Designing an antibody against the brevican Link domain

The Link domain of human brevican core protein poses a problem of mixed chemistry. Aromatic and aliphatic side chains lie among acidic residues and exposed loop backbone, so a binder must cover nonpolar surface while compensating the polar groups it takes out of water. The binder here is an antibody Fv.

Target sequence: VVFLYREGSARYAFSFSGAQEACARIGAHIATPEQLYAAYLGGYEQCDAGWLSDQTVRYPIQTPREACYGDMDGFPGVRNYGVVDPDDLYDVYCYA

Starting design: VH: EVTLKESGPALVKPTQTLTLTCTFSGFSLSTPGVQVGWIRQPPGKALEWLANIDGSDNKQYNPSLKNRLTISKDTSKNQVVLTMTNMDPVDTATYYCARNAYQIFDVWGQGTMVTVSS VL: DIQMTQSPSSLSASVGDRVTITCLASEDIFNELAWYQQKPGKAPKLLIYAADYLASGVPSRFSGSGSGTDYTLTISSLQPEDFATYYCQQDFLIGITFGGGTKVEIK

Predicted starting complex, target first:
Amino acid sequence: VVFLYREGSARYAFSFSGAQEACARIGAHIATPEQLYAAYLGGYEQCDAGWLSDQTVRYPIQTPREACYGDMDGFPGVRNYGVVDPDDLYDVYCYA
Amino acid sequence: EVTLKESGPALVKPTQTLTLTCTFSGFSLSTPGVQVGWIRQPPGKALEWLANIDGSDNKQYNPSLKNRLTISKDTSKNQVVLTMTNMDPVDTATYYCARNAYQIFDVWGQGTMVTVSS
Amino acid sequence: DIQMTQSPSSLSASVGDRVTITCLASEDIFNELAWYQQKPGKAPKLLIYAADYLASGVPSRFSGSGSGTDYTLTISSLQPEDFATYYCQQDFLIGITFGGGTKVEIK
Repeated sequence: VVFLYREGSARYAFSFSGAQEACARIGAHIATPEQLYAAYLGGYEQCDAGWLSDQTVRYPIQTPREACYGDMDGFPGVRNYGVVDPDDLYDVYCYA
Repeated sequence: EVTLKESGPALVKPTQTLTLTCTFSGFSLSTPGVQVGWIRQPPGKALEWLANIDGSDNKQYNPSLKNRLTISKDTSKNQVVLTMTNMDPVDTATYYCARNAYQIFDVWGQGTMVTVSS
Repeated sequence: DIQMTQSPSSLSASVGDRVTITCLASEDIFNELAWYQQKPGKAPKLLIYAADYLASGVPSRFSGSGSGTDYTLTISSLQPEDFATYYCQQDFLIGITFGGGTKVEIK
């Protein structure tokens, strides 16, 4: 199962390497794009940008709204920021 | 109104470095998910993606060309610059810059033709 | 690197015909597919993204479908202004790739 992970209440607290370690600390692995998109197609929704294993940052939206980085013409979808500087801070998607 | 316009030399000699500038208006690279990218098209042939850059200076390159490409930006001028080294006649193409939103090219410049010949 | 194969490479059709263009990905792209229209001498124009979402201002005769590796662009009733070359594009993995294009000629 894919899930967004934070430690405590802090949003966007992980570098890429920190994100990999964070998933490992709870017995999980950083999610692959294939795992996130399979979860999205199964209905997964999370309005938070998070690291994936390919060093991209993405998030799955089923219900478009401005608070979730725009509404993409009112369509659901996975928002994909592309490859991001590994020292920038985001949440992480883990797979268990 | 979102616009992008390519500028640079129309003619480049083999082995020289090509420098192209994309000047854009009507949007900000600081908006999350927004990038500017470069795509080329040899005459009568298909589109080929070259590179993207976002407002935080994150860059993506076509893996087959990454040794020859450098993308950069000047946010004070609303410009994105592409350099391509060691030009060859096979690199003759129309070069487009385009706004990219979440990896989709939704607004394109009109393109600039670059011919590589001696 | 994900390869995109379009078929046919060209076609001729009459005004009013239903036209379909196919794009085949070398691996699953999870509906992360866009379609572009390019008229001669002009820049490409986005038609469809995420396999089946119609871009703003695009006529409803255009539609997208497909999943997995197989995707289709359909023009339900071809109009004279639809003379163009059509390209698919995947953006699921880091290396953005385009299909080889399909040229649509109107008789």

All structures and outcomes below are predictions from a structural model, plausible but unverified by experiment. Binder residues carry H: for the heavy chain or L: for the light, target residues have no prefix, and numbering is sequential along each chain. Each design is made from, and compared with, the best so far, called the incumbent.

The first design combines H:A101L with L:N31Y and is predicted to perform slightly better than the start. In CDR-H3, alanine makes no lasting contact, whereas leucine reaches Met72. In CDR-L1, asparagine only grazes Leu41, whereas tyrosine rests against it. Covering more nonpolar surface probably helps, though either mutation could be responsible. Both are carried forward.

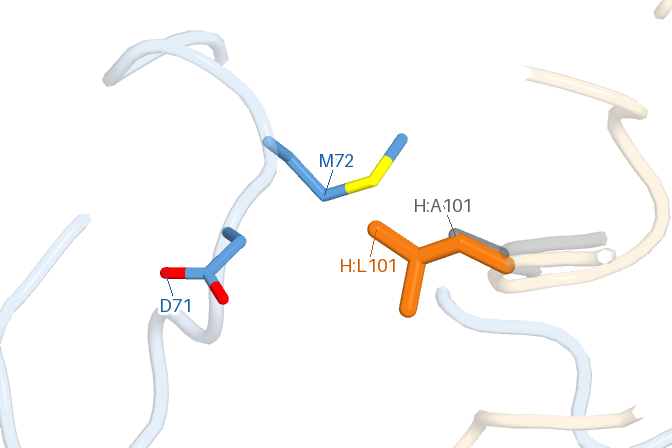
H:A101L is shown with the old side chain in gray, the new one in orange, and target Asp71 and Met72 in blue. Only one of the repeated predictions is pictured each time, with dashes for its possible hydrogen bonds; the text follows the consensus of the predictions, so the two can differ.

After H:G33I and H:Q103F, modelled binding deteriorates sharply. In the incumbent, H:Gly33 lies just within reach of Tyr81 and H:Gln103 sits against Asn80. Larger side chains might crowd this part of the target, but the model cannot place the mutant reliably, so the cause is uncertain. Neither mutation is kept.

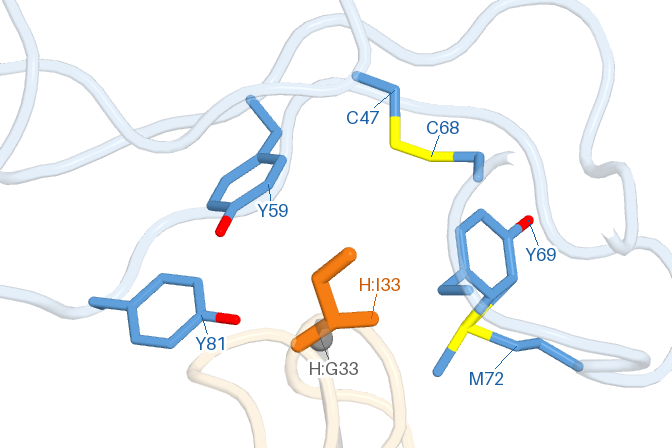
H:G33I is shown near target Tyr59, Tyr69, Met72 and Tyr81, with the old binder superimposed on the new pose.

Pairing H:N58Y with H:Q103T produces roughly equivalent predicted binding. In CDR-H2, H:Tyr58 gives up asparagine's hydrogen bond to the Asp85 backbone, bonds to Gln55 instead, and spreads along Val83 to Pro86. Threonine preserves the contact with Asn80. Gains and losses appear to balance, and the incumbent stays.

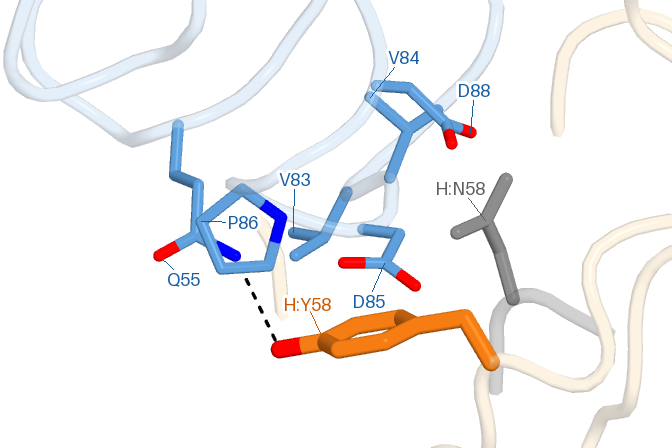
H:N58Y is shown with target Gln55, Val83, Val84, Asp85 and Pro86.

Carrying H:Y102Q and L:S56Q, the Fv is expected to be a much weaker binder. H:Tyr102 in CDR-H3 lies against Met72, Arg79 and Tyr81 and hydrogen-bonds to Tyr59. Glutamine retains Met72 and Arg79 and bonds to the Asn80 backbone, but loses both target tyrosines. The light-chain mutation removes only a marginal contact with Asp73, so the missing ring is a plausible, though unisolated, cause. The pair is dropped.

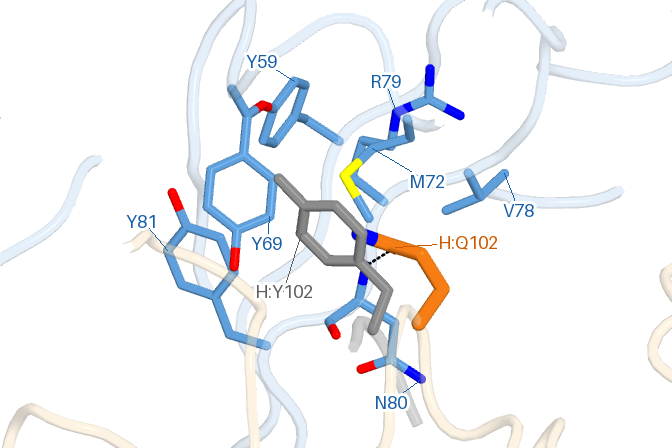
H:Y102Q is shown among target Tyr59, Met72, Arg79, Asn80 and Tyr81.

The prediction for H:S56K with H:Q60E is a gain in binding. Both lie in CDR-H2. Serine scarcely reaches Asp88, while the longer lysine hydrogen-bonds to Tyr90, and its charge may suit this acidic stretch. Glutamate loses glutamine's packing against Gly82 and Val83 and its bond to the Val83 backbone, so its contacts offer no explanation for the gain. This design becomes the incumbent.

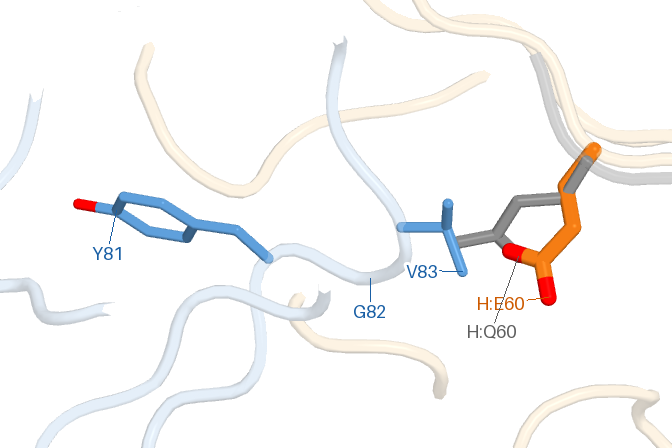
H:Q60E is shown beside target Tyr81, Gly82 and Val83.

Together, H:E60W and H:Q103G greatly lower the computed affinity. Tryptophan adds bulk where glutamate skims Val83, and glycine removes the side chain that meets Asn80 while potentially loosening CDR-H3. No dependable bound structure emerges to distinguish these effects, and the incumbent stands.

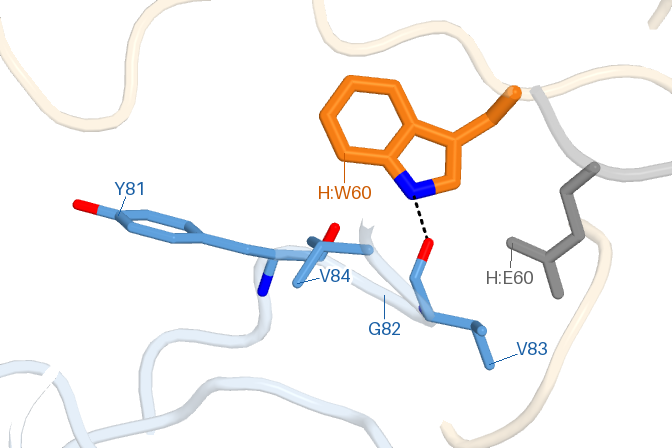
H:E60W is shown along the target segment from Tyr81 to Val84.

The form with L:Y31K and L:I94L is predicted to perform on a par with the incumbent. Lysine keeps little of tyrosine's contact with Leu41, but neighbouring L:Phe30 now meets that residue, which may compensate. In CDR-L3, leucine loses isoleucine's contact with Asp54 yet preserves the nonpolar contact with Val83. The mutations are tolerated but not adopted.

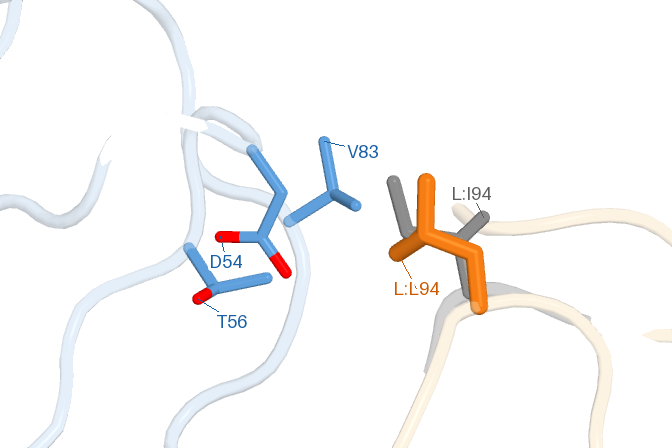
L:I94L is shown with target Asp54, Thr56 and Val83.

After H:P32V and L:E32L, predicted binding falls steeply. The proline of CDR-H1 rests against Tyr69 and Tyr81, and the glutamate of CDR-L1 against Tyr37. Valine lacks proline's backbone constraint and leucine removes a charge, so either could unsettle its loop. The mutant's placement is too uncertain to tell, and the design is set aside.

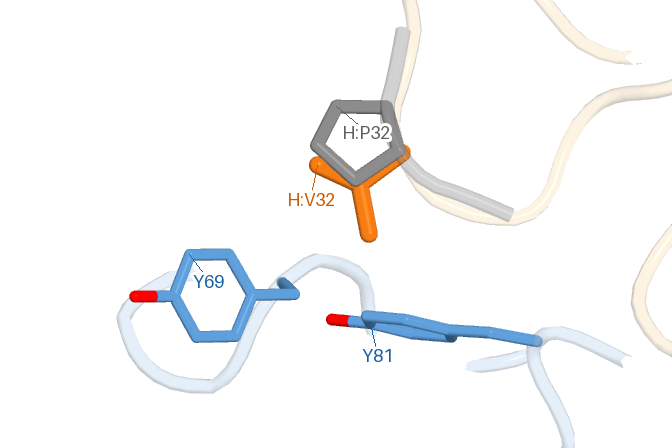
H:P32V is shown next to target Tyr69 and Tyr81.

H:Q103H with L:F92M produces far looser binding in the model. Local contacts do little to explain this. Histidine hydrogen-bonds to Asn80, and methionine, like phenylalanine, contacts Pro33, Glu34 and Tyr37 in a target helix while its backbone bonds to Arg58. A flexible chain may cover this helix less well than a flat ring. Farther away, H:Tyr102 loses its bond to Tyr59 and L:Tyr49 its bond to the Met72 backbone. The incumbent remains.

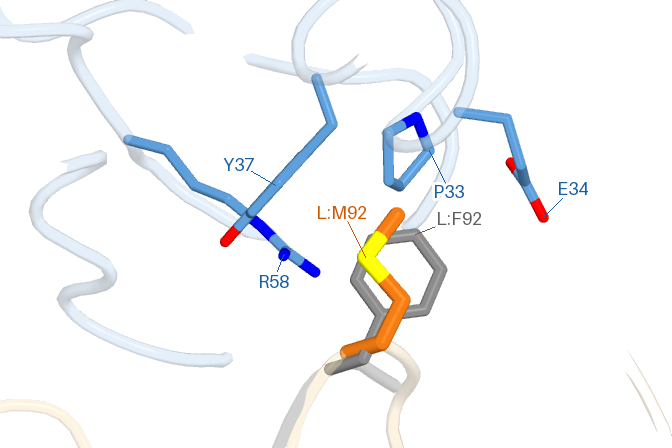
L:F92M is shown with target Pro33, Glu34, Tyr37 and Arg58.

With L:Y31W and L:F92R, the Fv is expected to bind far more weakly. Tryptophan enlarges the ring beside Leu41, and arginine puts a charge where phenylalanine covers Pro33 and Tyr37. Nearby Glu34 might seem a natural partner for arginine, but no credible complex is obtained to support that pairing. Both mutations are discarded.

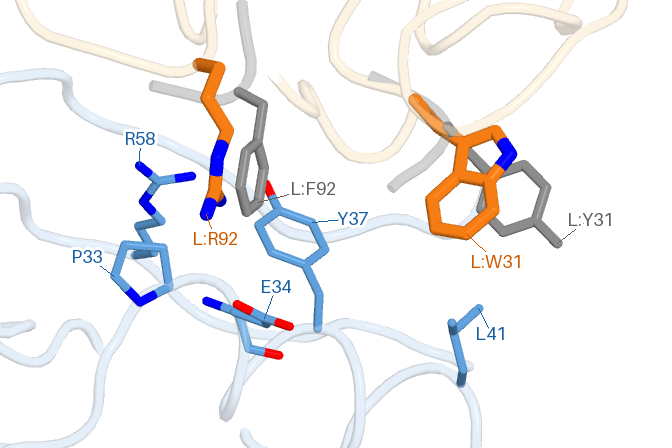
L:F92R and L:Y31W are shown with target Pro33, Glu34, Tyr37, Leu41 and Arg58.

The prediction for L:Y31W with L:F92Q is a large loss, again without a reliable bound structure. Glutamine is neutral, so charge at L:92 cannot explain both results. Losing the phenyl ring that covers the helix could, but so could the shared tryptophan near Leu41. The incumbent is unchanged.

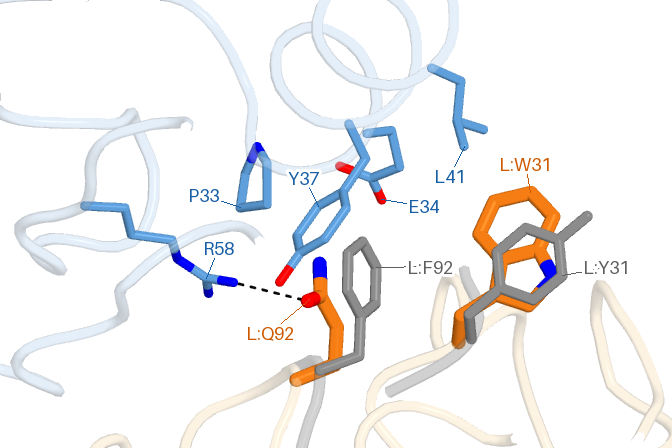
L:F92Q and L:Y31W are shown beside target Pro33, Glu34, Tyr37, Leu41 and Arg58.

Introducing H:N58V and L:I94N lowers the computed affinity severely. Valine lies along Val83, Val84 and Asp85, but its side chain cannot hydrogen-bond to the Asp85 backbone. At L:94, the polar asparagine keeps neither of isoleucine's contacts with Asp54 and Val83. Either loss may matter, and a new salt bridge from H:Lys56 to Asp88, replacing its bond to Tyr90, apparently does not compensate. The pair is rejected.

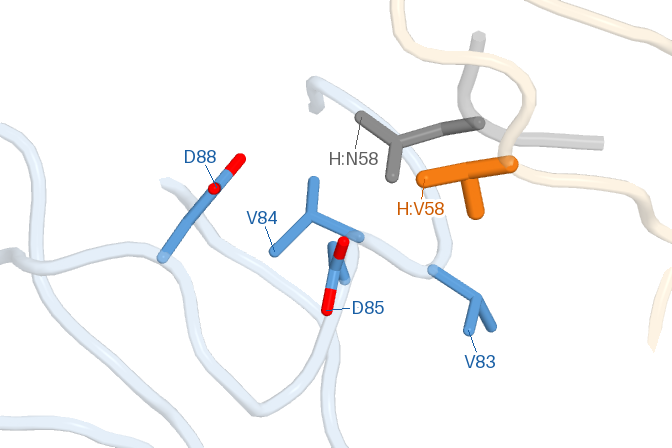
H:N58V is shown with target Val83, Val84, Asp85 and Asp88.

The form with L:Y53K and L:F92E is predicted to perform far worse than the incumbent. Before mutation, L:Tyr53 of CDR-L2 lies against Phe75 and Pro76 and bonds to the Pro76 backbone. Both mutations exchange a packed ring for a charge, and the new glutamate could also repel Glu34. The new contacts cannot be assigned with confidence, and the design is not kept.

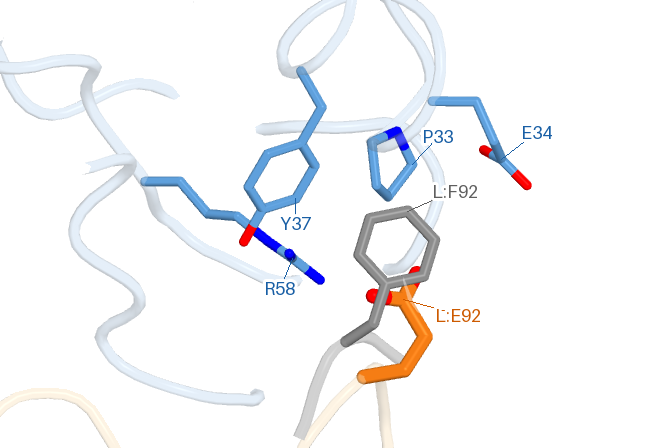
L:F92E is shown near target Pro33, Glu34, Tyr37 and Arg58.

After H:Q103D and L:I94R, modelled binding deteriorates greatly. Aspartate brings a charge to the position beside Asn80, and arginine brings one to where isoleucine meets Asp54 and Val83. Taking these charges out of water may cost more than any pairing with Asp54 returns, though there is no trustworthy structure to check this against. The incumbent holds.

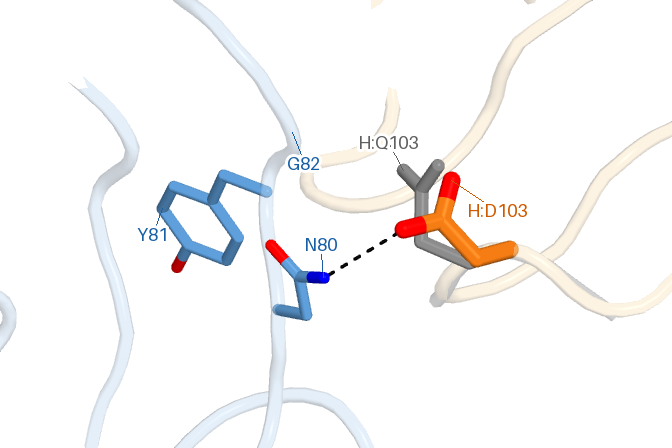
H:Q103D is shown beside target Asn80, Tyr81 and Gly82.

H:L101W with L:Y31W produces much looser predicted binding. The tryptophans still meet Met72 and Leu41, respectively, as leucine and tyrosine do. However, the framework residue L:Tyr49 loses its packing against Met72 and its hydrogen bonds to the Met72 backbone and Asp73. This suggests that extra bulk disturbs the fit around that loop, although the two rings are not tested separately. Neither is retained.

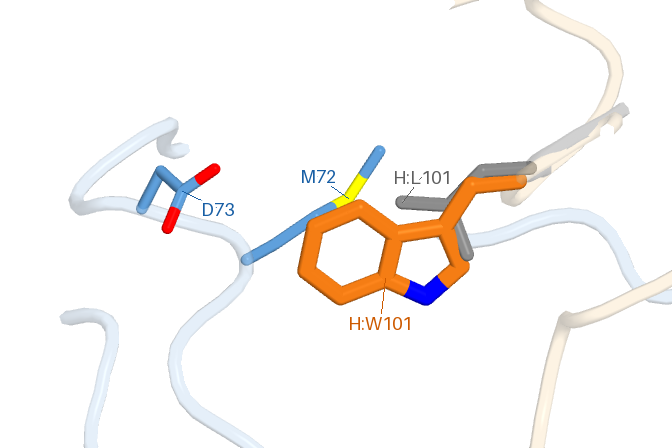
H:L101W is shown with target Met72 and Asp73.

Carrying H:Q35K and L:G95P, the Fv is expected to be a stronger binder than the incumbent. In CDR-H1, glutamine only brushes Tyr81, whereas the longer lysine hydrogen-bonds to its backbone. Proline, like glycine, makes no lasting target contact, but may stiffen CDR-L3. Elsewhere, H:Glu60 engages Gly82 and the Val83 backbone and H:Tyr102 reaches Asn80, while H:Lys56 and L:Ile94 lose their contacts. A closer fit from Asn80 to Val83 may explain the gain. Both mutations enter the new incumbent.

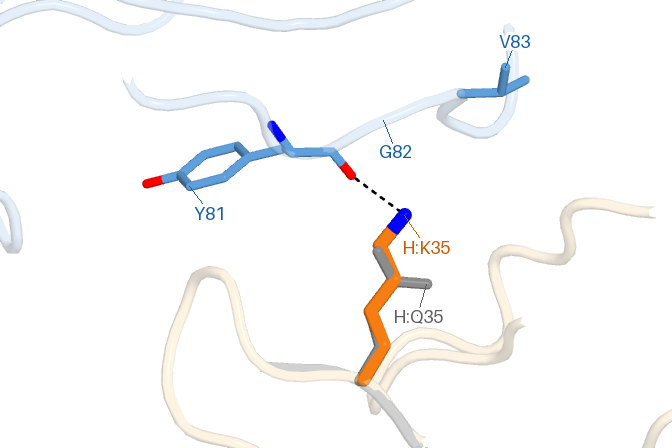
H:Q35K is shown beside target Tyr81, Gly82 and Val83.

The prediction for H:P32Y with H:Y102A is a large loss. Tyrosine at H:32 keeps proline's contact with Tyr81 but not with Tyr69. Alanine at H:102 gives up the packing against Met72, Arg79, Asn80 and Tyr81 and the bond to the Tyr69 backbone, making only a bond from its own backbone to Asp71. As with H:Y102Q, removal of the ring is a likely contributor. The design is dropped.

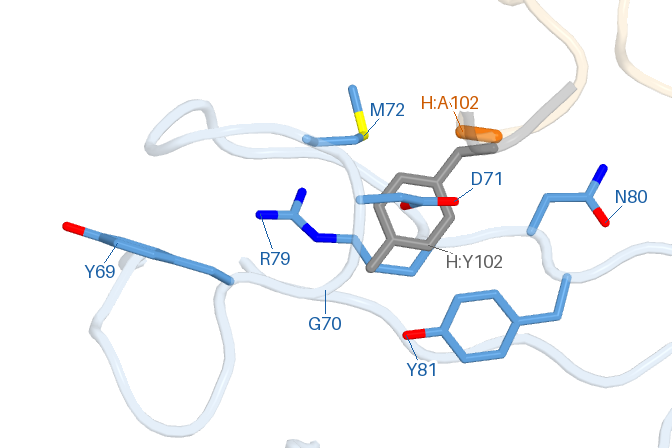
H:Y102A is shown among target Tyr69, Asp71, Met72, Arg79, Asn80 and Tyr81.

Together, H:E60Q and L:A55M lower the computed affinity. Glutamine stays against Val83 but loses glutamate's bond to its backbone and the contact with Gly82. In CDR-L2, methionine just reaches Asp73, where alanine has no stable contact, and L:Tyr49 loses its bond to that aspartate. Glutamine does make the Val83 bond in earlier designs, so the loss cannot be assigned to it alone. The incumbent stays.

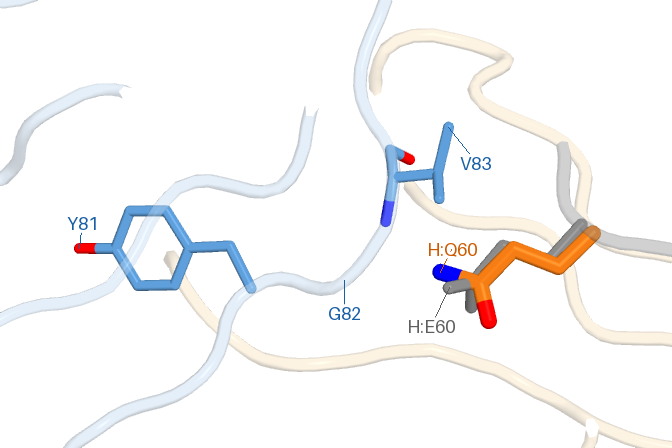
H:E60Q is shown with target Tyr81, Gly82 and Val83.

The best design overall therefore carries H:Q35K, H:S56K, H:Q60E, H:A101L, L:N31Y and L:G95P. It is predicted to bind far better than the start, and its interface is modelled with confidence.

Final design: VH: EVTLKESGPALVKPTQTLTLTCTFSGFSLSTPGVKVGWIRQPPGKALEWLANIDGKDNKEYNPSLKNRLTISKDTSKNQVVLTMTNMDPVDTATYYCARNLYQIFDVWGQGTMVTVSS VL: DIQMTQSPSSLSASVGDRVTITCLASEDIFYELAWYQQKPGKAPKLLIYAADYLASGVPSRFSGSGSGTDYTLTISSLQPEDFATYYCQQDFLIPITFGGGTKVEIK

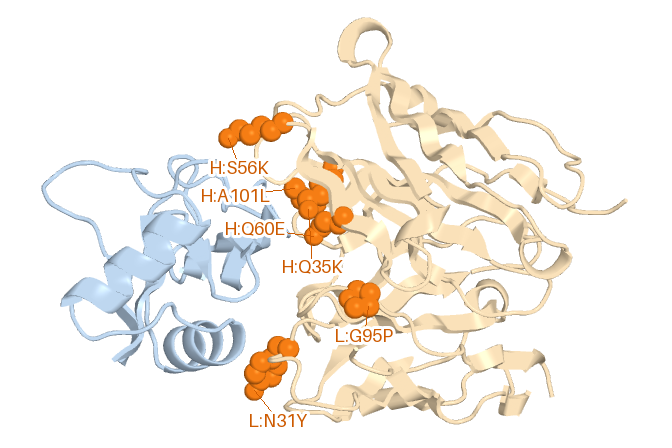
The final complex is shown with the target in pale blue, the binder in pale orange, and side chains that differ from the start as orange spheres.

The predictions favor an interface carried by aromatic rings: H:Tyr102 among Met72, Arg79 and Tyr81, L:Phe92 and L:Phe30 on the helix around Tyr37, and L:Tyr49 and L:Tyr53 along the loop from Met72 to Pro76. Around these they favor polar side chains that bond to exposed target backbone, namely H:Lys35 at Tyr81, H:Glu60 at Val83 and H:Asn58 at Asp85. They also favor proline at H:32, a modest neutral polar residue such as glutamine or threonine at H:103, and aliphatic residues at H:101 and L:94.

The predictions argue against removing the rings at H:102 and L:92, putting charge at H:103 or L:94, and adding large side chains at H:33, H:60 or H:103, or tryptophan at H:101 or L:31. Because every design changes two positions, each of these preferences is an inference from paired mutations.